# Mutating a minibinder against an Actinomycetota HEPN domain protein

The binder covers a largely helical surface of a HEPN domain-containing protein from Actinomycetota. Acidic and basic side chains lie there alongside a hydrophobic patch built around a tryptophan. The binder, a 63-residue minibinder, meets this surface with two helices and the loop between them.

Target sequence: MYRLMVRTTNRKYVDRSDSRNLLKKALEARDTMHSELEKGNFNSAASNAVKCAINACNALTVAVSGEISSGKKHEDAAFLLAERVRGKDVKEAENIFRRIVGKKTDIDYGVKLARRGDAESLVRFADEFLGWVESRMPPEYR

Starting binder sequence: MSELARRFDARYKILRRILERKLAKAGGDPSRLSPFMQTLLEFYLRQLRELREAERREARRRQ

A model of the two together, with the target as the first chain:
């Protein structure tokens, strides 16, 4: 039997205008990740890149459908993104998001320090993802 | 340099650099970009057009 069961049923309805707050948080995390990268604080830069991506993803799904994934796993946010945002560009956006948040456990709880290349890669992907979110954001929530 | 242009640069310089790198790898041909990167390029160009329009309006008000 092939299962298409939704990985999570955990999603919440929120006011679509909350998208603006989530986007502000994403933009603040973006500024911080660049500042930390310039300082050579690669663990902090990586952590803020993840925070930027999560808030950006949530800002977009809230803006589009008033939905946000509940906070069990960030893969749930990726599923919601792919369900609610349409276009030939969405597959790559989802893949970029999954790549960024897939590093969260190692960044937050791993014993190894992030290196410059690790931080630079995550910061670049977070910039790409946030830019894409901004491009797809409905005008009233930009 | 106008204040509008300074604010634009501060906001979009990183996106511009990403797009420049991707376009260079594509030989300057936007049709070779992925759909994701094409969306980003179109967004950036739209923001740039809006900047130019705003600058023209400001210049007319000062005549």
């Amino acid at each position: 039997m092939y299962r298409l069961m939704v990985r999570t049923t955990n999603r919440k309805y929120v006011d679509r205008s909350d998208s603006r707050n989530l986007l502000k948080k994403a933009l603040e995390a973006r500024d911080t990740m660049h500042s930390e990268l310039e300082k050579g604080n690669f663990n902090s830069a990586a952590s803020n890149a993840v925070k930027c991506a999560i808030n950006a993803c949530n800002a977009l799904t809230v803006a589009v459908s008033g939905e946000i994934s509940s906070g069990k796993k960030h893969e749930d946010a990726a599923f919601l993104l792919a369900e609610r945002v349409r276009g030939k560009d969405v597959k790559e956006a989802e893949n970029i998001f999954r790549r960024i948040v897939g590093k969260k456990t190692d960044i937050d709880y791993g014993v190894k320090l992030a290196r410059r290349g690790d931080a630079e890669s995550l910061v670049r992907f977070a910039d790409e993802f946030l830019g894409w979110v901004e491009s797809r954001m409905p005008p009233e929530y930009r | 340099m106008s204040e509008l242009a300074r604010r634009f640069d501060a906001r979009y310089k990183i996106l511009r650099r990403i797009l420049e790198r991707k376009l260079a790898k594509a030989g300057g041909d936007p049709s070779r970009l992925s759909p994701f990167m094409q969306t980003l390029l179109e967004f950036y160009l739209r923001q740039l057009r809006e900047l130019r329009e705003a600058e023209r309006r400001e210049a007319r008000r000062r005549q």

All structures and binding effects described here come from computational prediction, and none from laboratory measurement. Every mutation is in the binder. Each mutant is built from the incumbent, the best design so far, and compared with it.

## 1. Proline 35 to leucine

Proline 35 to leucine, set against the target: probable impairment, and a large one. The binder's Pro35 sits at the start of helix 2, against target Lys88 and Asp89. Leucine reaches the same residues, but binder Thr39 no longer nestles against Asp89. Proline suits the first turn of a helix, so its rigid ring may help position what follows. The starting design remains the incumbent.

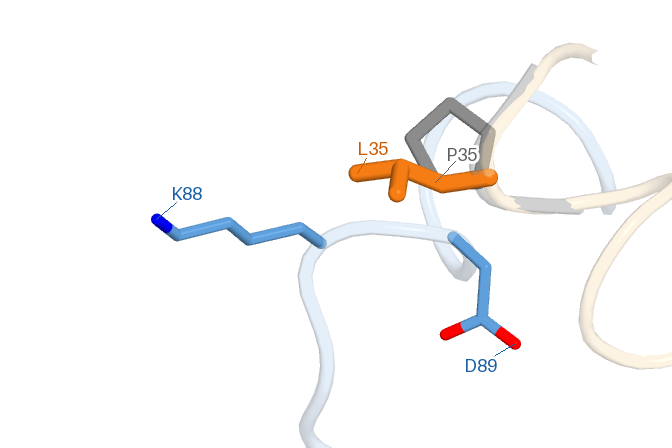
Proline 35 to leucine beside target Lys88 and Asp89, with the old side chain gray, the new one orange and target residues blue. Here and below, any dashes link polar atoms that lie close in one sampled model; the text follows the consensus of the predictions, so the two can differ.

## 2. Lysine 22 to leucine, proline 35 to leucine

Two changes are made to the binder: lysine 22 to leucine and proline 35 to leucine. The predicted outcome for binding is a steep decline. Replacing Lys22, in helix 1, removes a positive charge near target Arg124, and the leucine finds no lasting partner. Leu35 touches only target Lys88. Binder Phe36 now reaches target Asp89, but Ser34 loses its hydrogen bond to target Glu92, and Thr39 loses its close fit against Asp89 and Trp132. Easing the charge repulsion evidently does not make up for losing the proline, and neither mutation is kept.

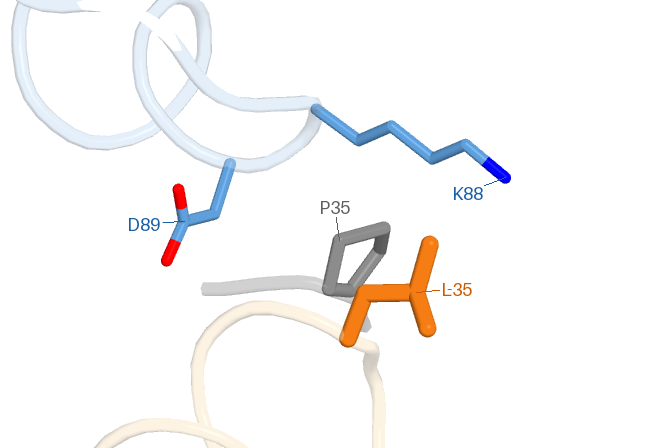
Proline 35 to leucine, with target Lys88 and Asp89.

## 3. Phenylalanine 36 to tryptophan, leucine 40 to arginine

Predicted affinity for the mutant with phenylalanine 36 to tryptophan and leucine 40 to arginine goes down sharply. Phe36, in helix 2, occupies a pocket formed by target Glu92, Ala93, Ile96, Glu128 and Trp132, and tryptophan touches the same set. Leu40 lies over target Gly131 and Trp132. Arginine keeps Gly131 and hydrogen-bonds to target Ser135, but gives up Trp132.

Binder Thr39 gains target Arg136, while in helix 1 Ile14 leaves target His34 and Asp127, and Ile18 leaves Glu128. The added bulk may lever helix 1 away, although either mutation could be responsible. The incumbent stands.

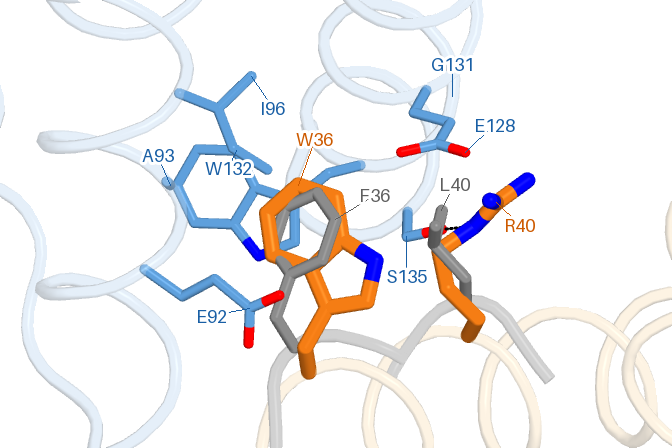
Phenylalanine 36 to tryptophan and leucine 40 to arginine, among target Glu92, Ala93, Ile96, Glu128, Gly131, Trp132 and Ser135.

## 4. Lysine 22 to threonine, phenylalanine 36 to tyrosine

If the binder takes on lysine 22 to threonine and phenylalanine 36 to tyrosine, its engagement with the target will likely be preserved. Thr22 removes the charge near target Arg124 without forming a stable contact. Tyr36 fills the pocket as phenylalanine does, also touches target Asp89, and hydrogen-bonds to target Glu128. Binder Ala10 gains a backbone hydrogen bond to target Arg30. The pocket seems to accept a hydroxyl, though the new bond may only repay the cost of taking that group out of water. Neither mutation is carried forward.

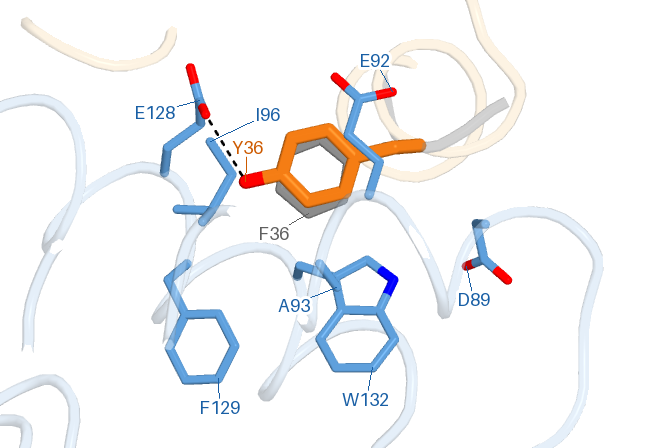
Phenylalanine 36 to tyrosine, among target Asp89, Glu92, Ala93, Ile96, Glu128, Phe129 and Trp132.

## 5. Serine 34 to valine, phenylalanine 36 to methionine

Serine 34 to valine with phenylalanine 36 to methionine, facing the target: probable severe impairment. The mutant cannot be placed reliably, so its contacts are unknown. Valine lacks the hydroxyl with which Ser34, in the binder's loop, can hydrogen-bond to target Glu92. Methionine puts a flexible chain where a flat ring meets target Trp132. Either loss could unseat the binder, and both mutations are dropped.

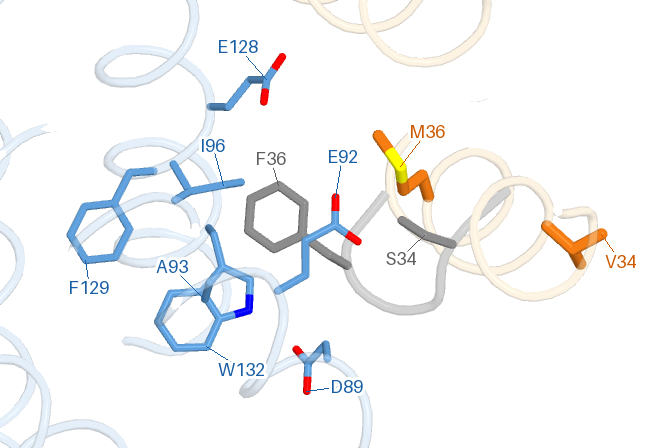
Serine 34 to valine and phenylalanine 36 to methionine, laid onto the incumbent's pose near target Asp89, Glu92, Ile96, Glu128 and Trp132.

## 6. Isoleucine 18 to arginine, phenylalanine 36 to tyrosine

The binder receives two changes: isoleucine 18 to arginine and phenylalanine 36 to tyrosine. The expected outcome for binding is essentially no change. Ile18, in helix 1, rests against target Glu128, and arginine turns that contact into a salt bridge. Tyr36 again fills its pocket and hydrogen-bonds to the same glutamate. Binder Phe43 gains target Gly131, and binder Arg11 comes up against the similarly charged target Arg30. Salt bridges at a protein surface compete with water, which may explain why this one brings no evident benefit. The incumbent is unchanged.

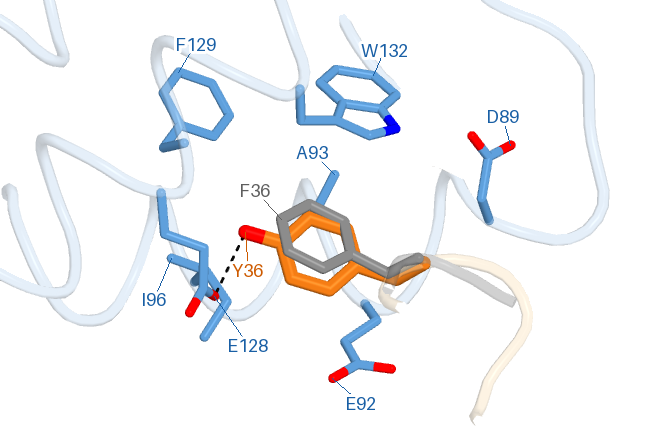
Phenylalanine 36 to tyrosine, shown with target Asp89, Glu92, Ala93, Ile96, Glu128 and Trp132.

## 7. Arginine 11 to glutamate

Predicted affinity for the arginine 11 to glutamate mutant falls a long way. Arg11, in helix 1, forms a salt bridge with target Glu134, so the mutation would set one acid against another. The binder adopts a different pose, in which Glu11 pairs with target Arg99 and Lys103 and lies near the acidic Asp118. The original bridge probably helps fix the binder's orientation, and the new pairings do not compensate. Arg11 stays.

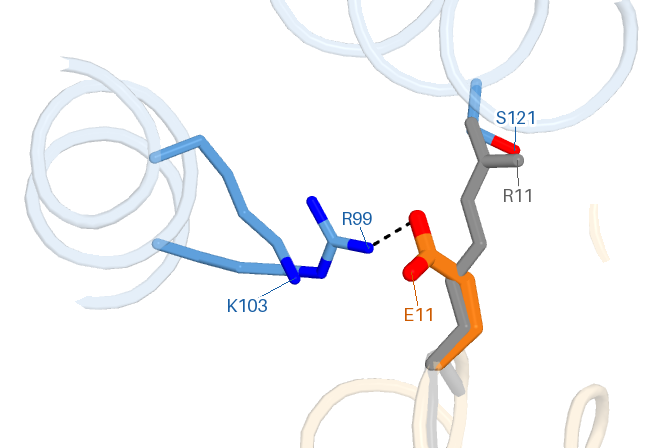
Arginine 11 to glutamate, with the old binder laid onto the new pose near target Arg99, Lys103 and Ser121.

## 8. Phenylalanine 43 to isoleucine, arginine 46 to lysine

If the binder takes on phenylalanine 43 to isoleucine and arginine 46 to lysine, its engagement with the target will likely be badly impaired. Phe43, in helix 2, spans target Glu134 and Ser135, whereas the shorter isoleucine reaches only Ser135. Arg46 sits near another positive charge, target Arg142, and lysine has no persistent contact there. Binder Arg11 gains target Arg30, while Thr39 loses its snug fit against Asp89. Losing the ring's coverage is a plausible cause, but this pair cannot isolate it. Both mutations are discarded.

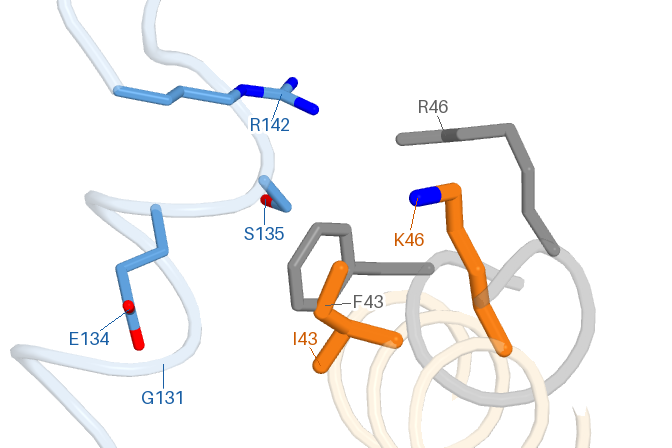
Phenylalanine 43 to isoleucine and arginine 46 to lysine, near target Gly131, Glu134, Ser135 and Arg142.

## 9. Arginine 11 to leucine, phenylalanine 43 to tyrosine

Arginine 11 to leucine plus phenylalanine 43 to tyrosine, against the target: probable major impairment. The binder again settles in a different pose. Leu11 cannot form the salt bridge to target Glu134, and ends up against target Gly117 with a backbone hydrogen bond to Arg99. Tyr43 leaves Glu134 and Ser135 for target Arg124. Both replacements of Arg11 coincide with a new pose, which supports an anchoring role, although the tyrosine may contribute here. The incumbent holds.

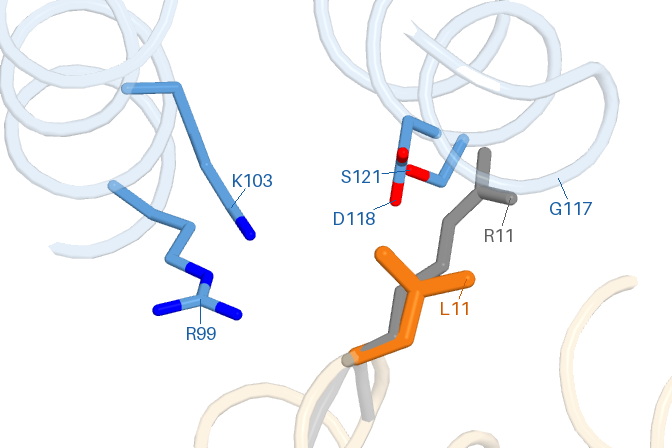
Arginine 11 to leucine, with the old binder laid onto the new pose near target Arg99, Lys103, Gly117, Asp118 and Ser121.

## 10. Arginine 21 to methionine, leucine 40 to phenylalanine

The binder is changed in two places: arginine 21 to methionine and leucine 40 to phenylalanine. The modelled outcome for binding is a decline. Arg21, in helix 1, lies against target Arg124 despite their like charges, and methionine does not hold that contact. Phe40 keeps target Gly131 and Trp132 and adds Glu128, while binder Thr39 and Phe43 gain target Arg136 and Arg142, respectively. These gains leave the decline unexplained. Arginines can stack usefully, and a ring may crowd position 40, but neither idea is tested alone. The mutant is set aside.

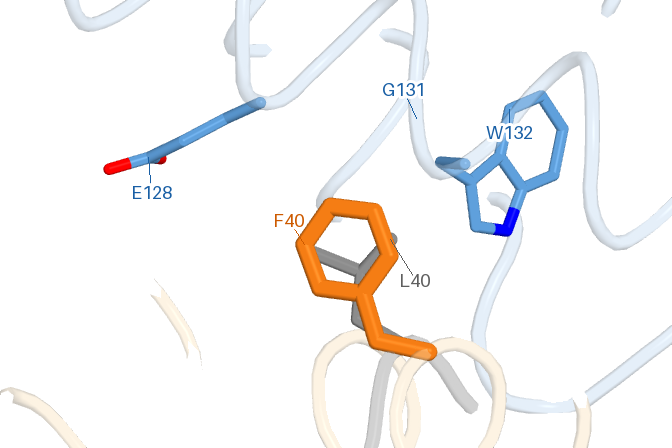
Leucine 40 to phenylalanine, with target Glu128, Gly131 and Trp132.

## 11. Phenylalanine 36 to threonine

Predicted affinity for the phenylalanine 36 to threonine mutant drops steeply. No dependable bound arrangement emerges. Threonine is small and polar, and would probably leave the space by target Ala93, Ile96 and Trp132 unfilled. As a lone mutation, it points to the ring at position 36 as a central anchor. Phe36 is retained.

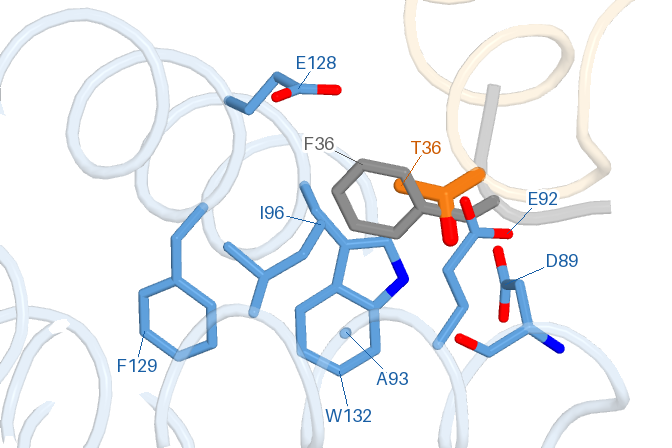
Phenylalanine 36 to threonine, with target Asp89, Glu92, Ala93, Ile96, Glu128 and Trp132.

## 12. Lysine 22 to glutamine, proline 35 to aspartate

If the binder takes on lysine 22 to glutamine and proline 35 to aspartate, its engagement with the target will likely be greatly impaired. Its position on the target becomes uncertain, so no new contacts can be described. Glutamine removes the charge near target Arg124. Aspartate removes the proline ring and would put an acid beside target Asp89, though also near Lys88. Given the earlier leucine results, position 35 is the likelier cause. Neither mutation is adopted.

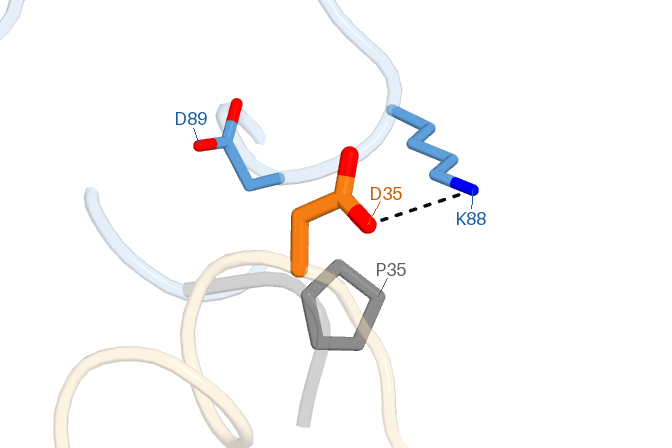
Proline 35 to aspartate, with target Lys88 and Asp89.

## 13. Lysine 22 to tyrosine, phenylalanine 36 to tyrosine

Lysine 22 to tyrosine with phenylalanine 36 to tyrosine, opposite the target: probable impairment. Tyr22 leaves the neighborhood of target Arg124 without a regular partner. Tyr36 makes its familiar pocket contacts and hydrogen bond to target Glu128, and binder Ala10 bonds through the backbone to target Arg30. Mutant 4 differs only in having threonine at position 22 and is predicted to match the incumbent, which implicates Tyr22. The contacts do not show why. The starting design is still the incumbent.

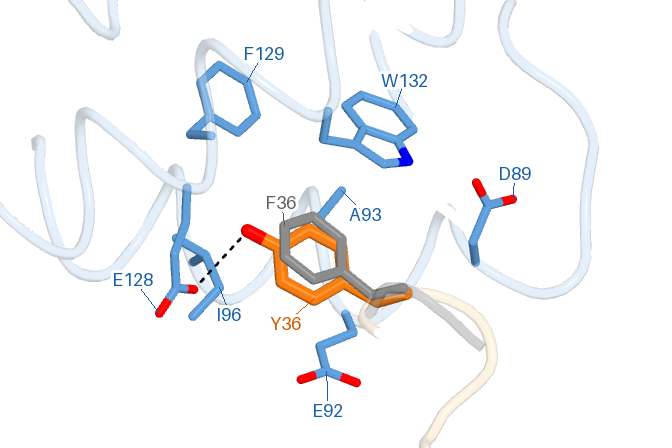
Phenylalanine 36 to tyrosine, surrounded by target Asp89, Glu92, Ala93, Ile96, Glu128 and Trp132.

## 14. Isoleucine 18 to valine

A change is made to the binder: isoleucine 18 to valine. The predicted outcome for binding is an improvement. Valine, one carbon smaller, keeps target Glu128 and also touches target Arg124. Binder Ile14 trades target Asp127 for Arg124, Phe43 gains Gly131, and Thr39 loses its close fit against Asp89. The shorter branched side chain may let helix 1 settle more comfortably against the target. This mutant becomes the incumbent.

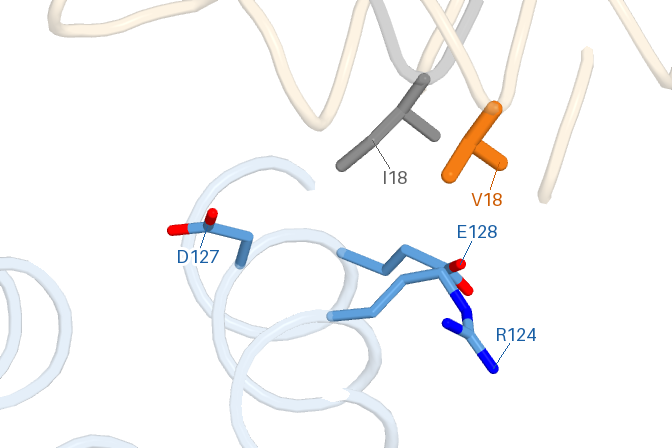
Isoleucine 18 to valine, with target Arg124, Asp127 and Glu128.

## 15. Phenylalanine 36 to leucine, phenylalanine 43 to proline

Predicted affinity for the mutant with phenylalanine 36 to leucine and phenylalanine 43 to proline goes far down. The pose shifts. Leu36 touches target Asp89, Glu92 and Trp132, with a backbone hydrogen bond to Glu92, but no longer reaches Ala93, Ile96 or Glu128. Pro43 gives up target Gly131, Glu134 and Ser135. Binder Thr39 leaves Trp132, and Arg46 moves away from target Arg142. An underfilled pocket and a proline distorting the middle of helix 2 could both contribute. The Val18 design remains the incumbent.

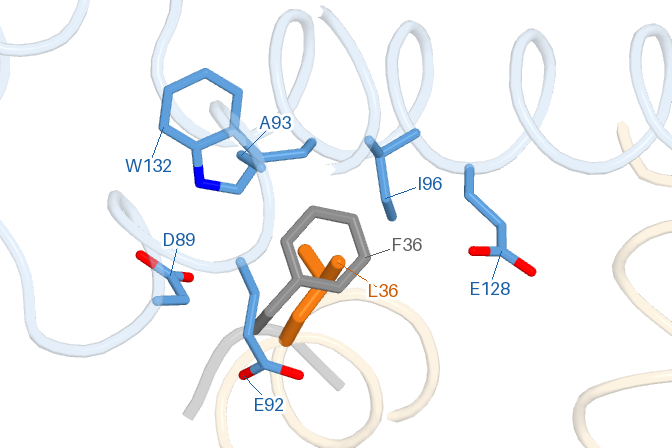
Phenylalanine 36 to leucine, among target Asp89, Glu92, Ala93, Ile96, Glu128 and Trp132.

## 16. Leucine 15 to isoleucine, methionine 37 to lysine

If the binder takes on leucine 15 to isoleucine and methionine 37 to lysine, its engagement with the target will likely be enhanced. Leu15, in helix 1, only grazes target Glu128, whereas isoleucine sits against target Asp127. Met37, in helix 2, just brushes target Glu92 and Glu128, and lysine forms salt bridges with both. Binder Ile14 regains Asp127 but leaves target His34, Ala10 gains a backbone hydrogen bond to target Arg30, and Leu40 loses Trp132. A positive charge between the glutamates is an attractive explanation, but the credit belongs to the pair of mutations. Both are kept.

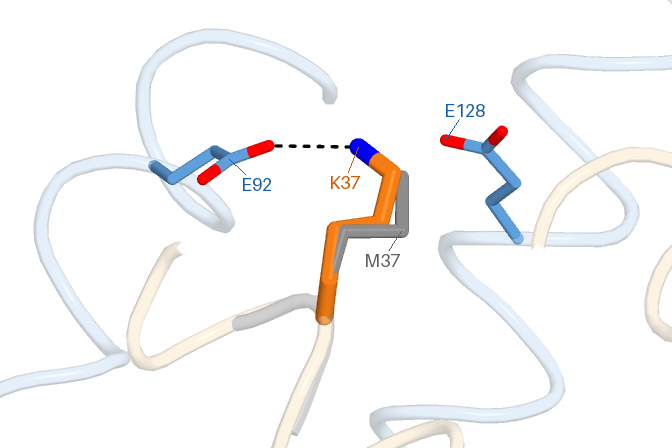
Methionine 37 to lysine, with target Glu92 and Glu128.

## The best design and what the target favors

The best design combines leucine 15 to isoleucine, isoleucine 18 to valine and methionine 37 to lysine. It is predicted to bind far better than the starting design, with a confidently modelled interface.

Final binder sequence: MSELARRFDARYKIIRRVLERKLAKAGGDPSRLSPFKQTLLEFYLRQLRELREAERREARRRQ

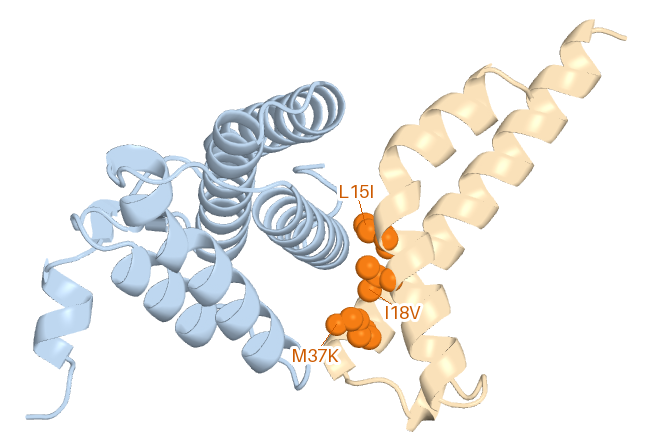
The final complex, with the target pale blue, the binder pale orange and the side chains that differ from the start as orange spheres.

The predictions favor a six-membered aromatic ring at binder position 36, in the pocket by target Ala93, Ile96 and Trp132. Phenylalanine serves, and tyrosine appears tolerated. They also favor proline at position 35 and arginine at position 11, paired with target Glu134. The best design keeps Ser34 and Thr39 hydrogen-bonded to target Glu92 and Asp89, respectively, and Leu40 and Phe43 over target Gly131, although none of these binder residues is tested alone.

The predicted gains come from refining the edges of this core. Valine is favored at position 18, against target Arg124 and Glu128. So is the combination of isoleucine at 15, against target Asp127, and lysine at 37, between target Glu92 and Glu128.

The predictions argue against smaller or nonaromatic residues at position 36, and against replacing Pro35 or Arg11. Mutants that enlarge Leu40 or replace Phe43 also fare poorly, though always with a second mutation present. No mutant that removes a positive charge near target Arg124 comes out ahead, and extra contacts alone do not guarantee better predicted binding.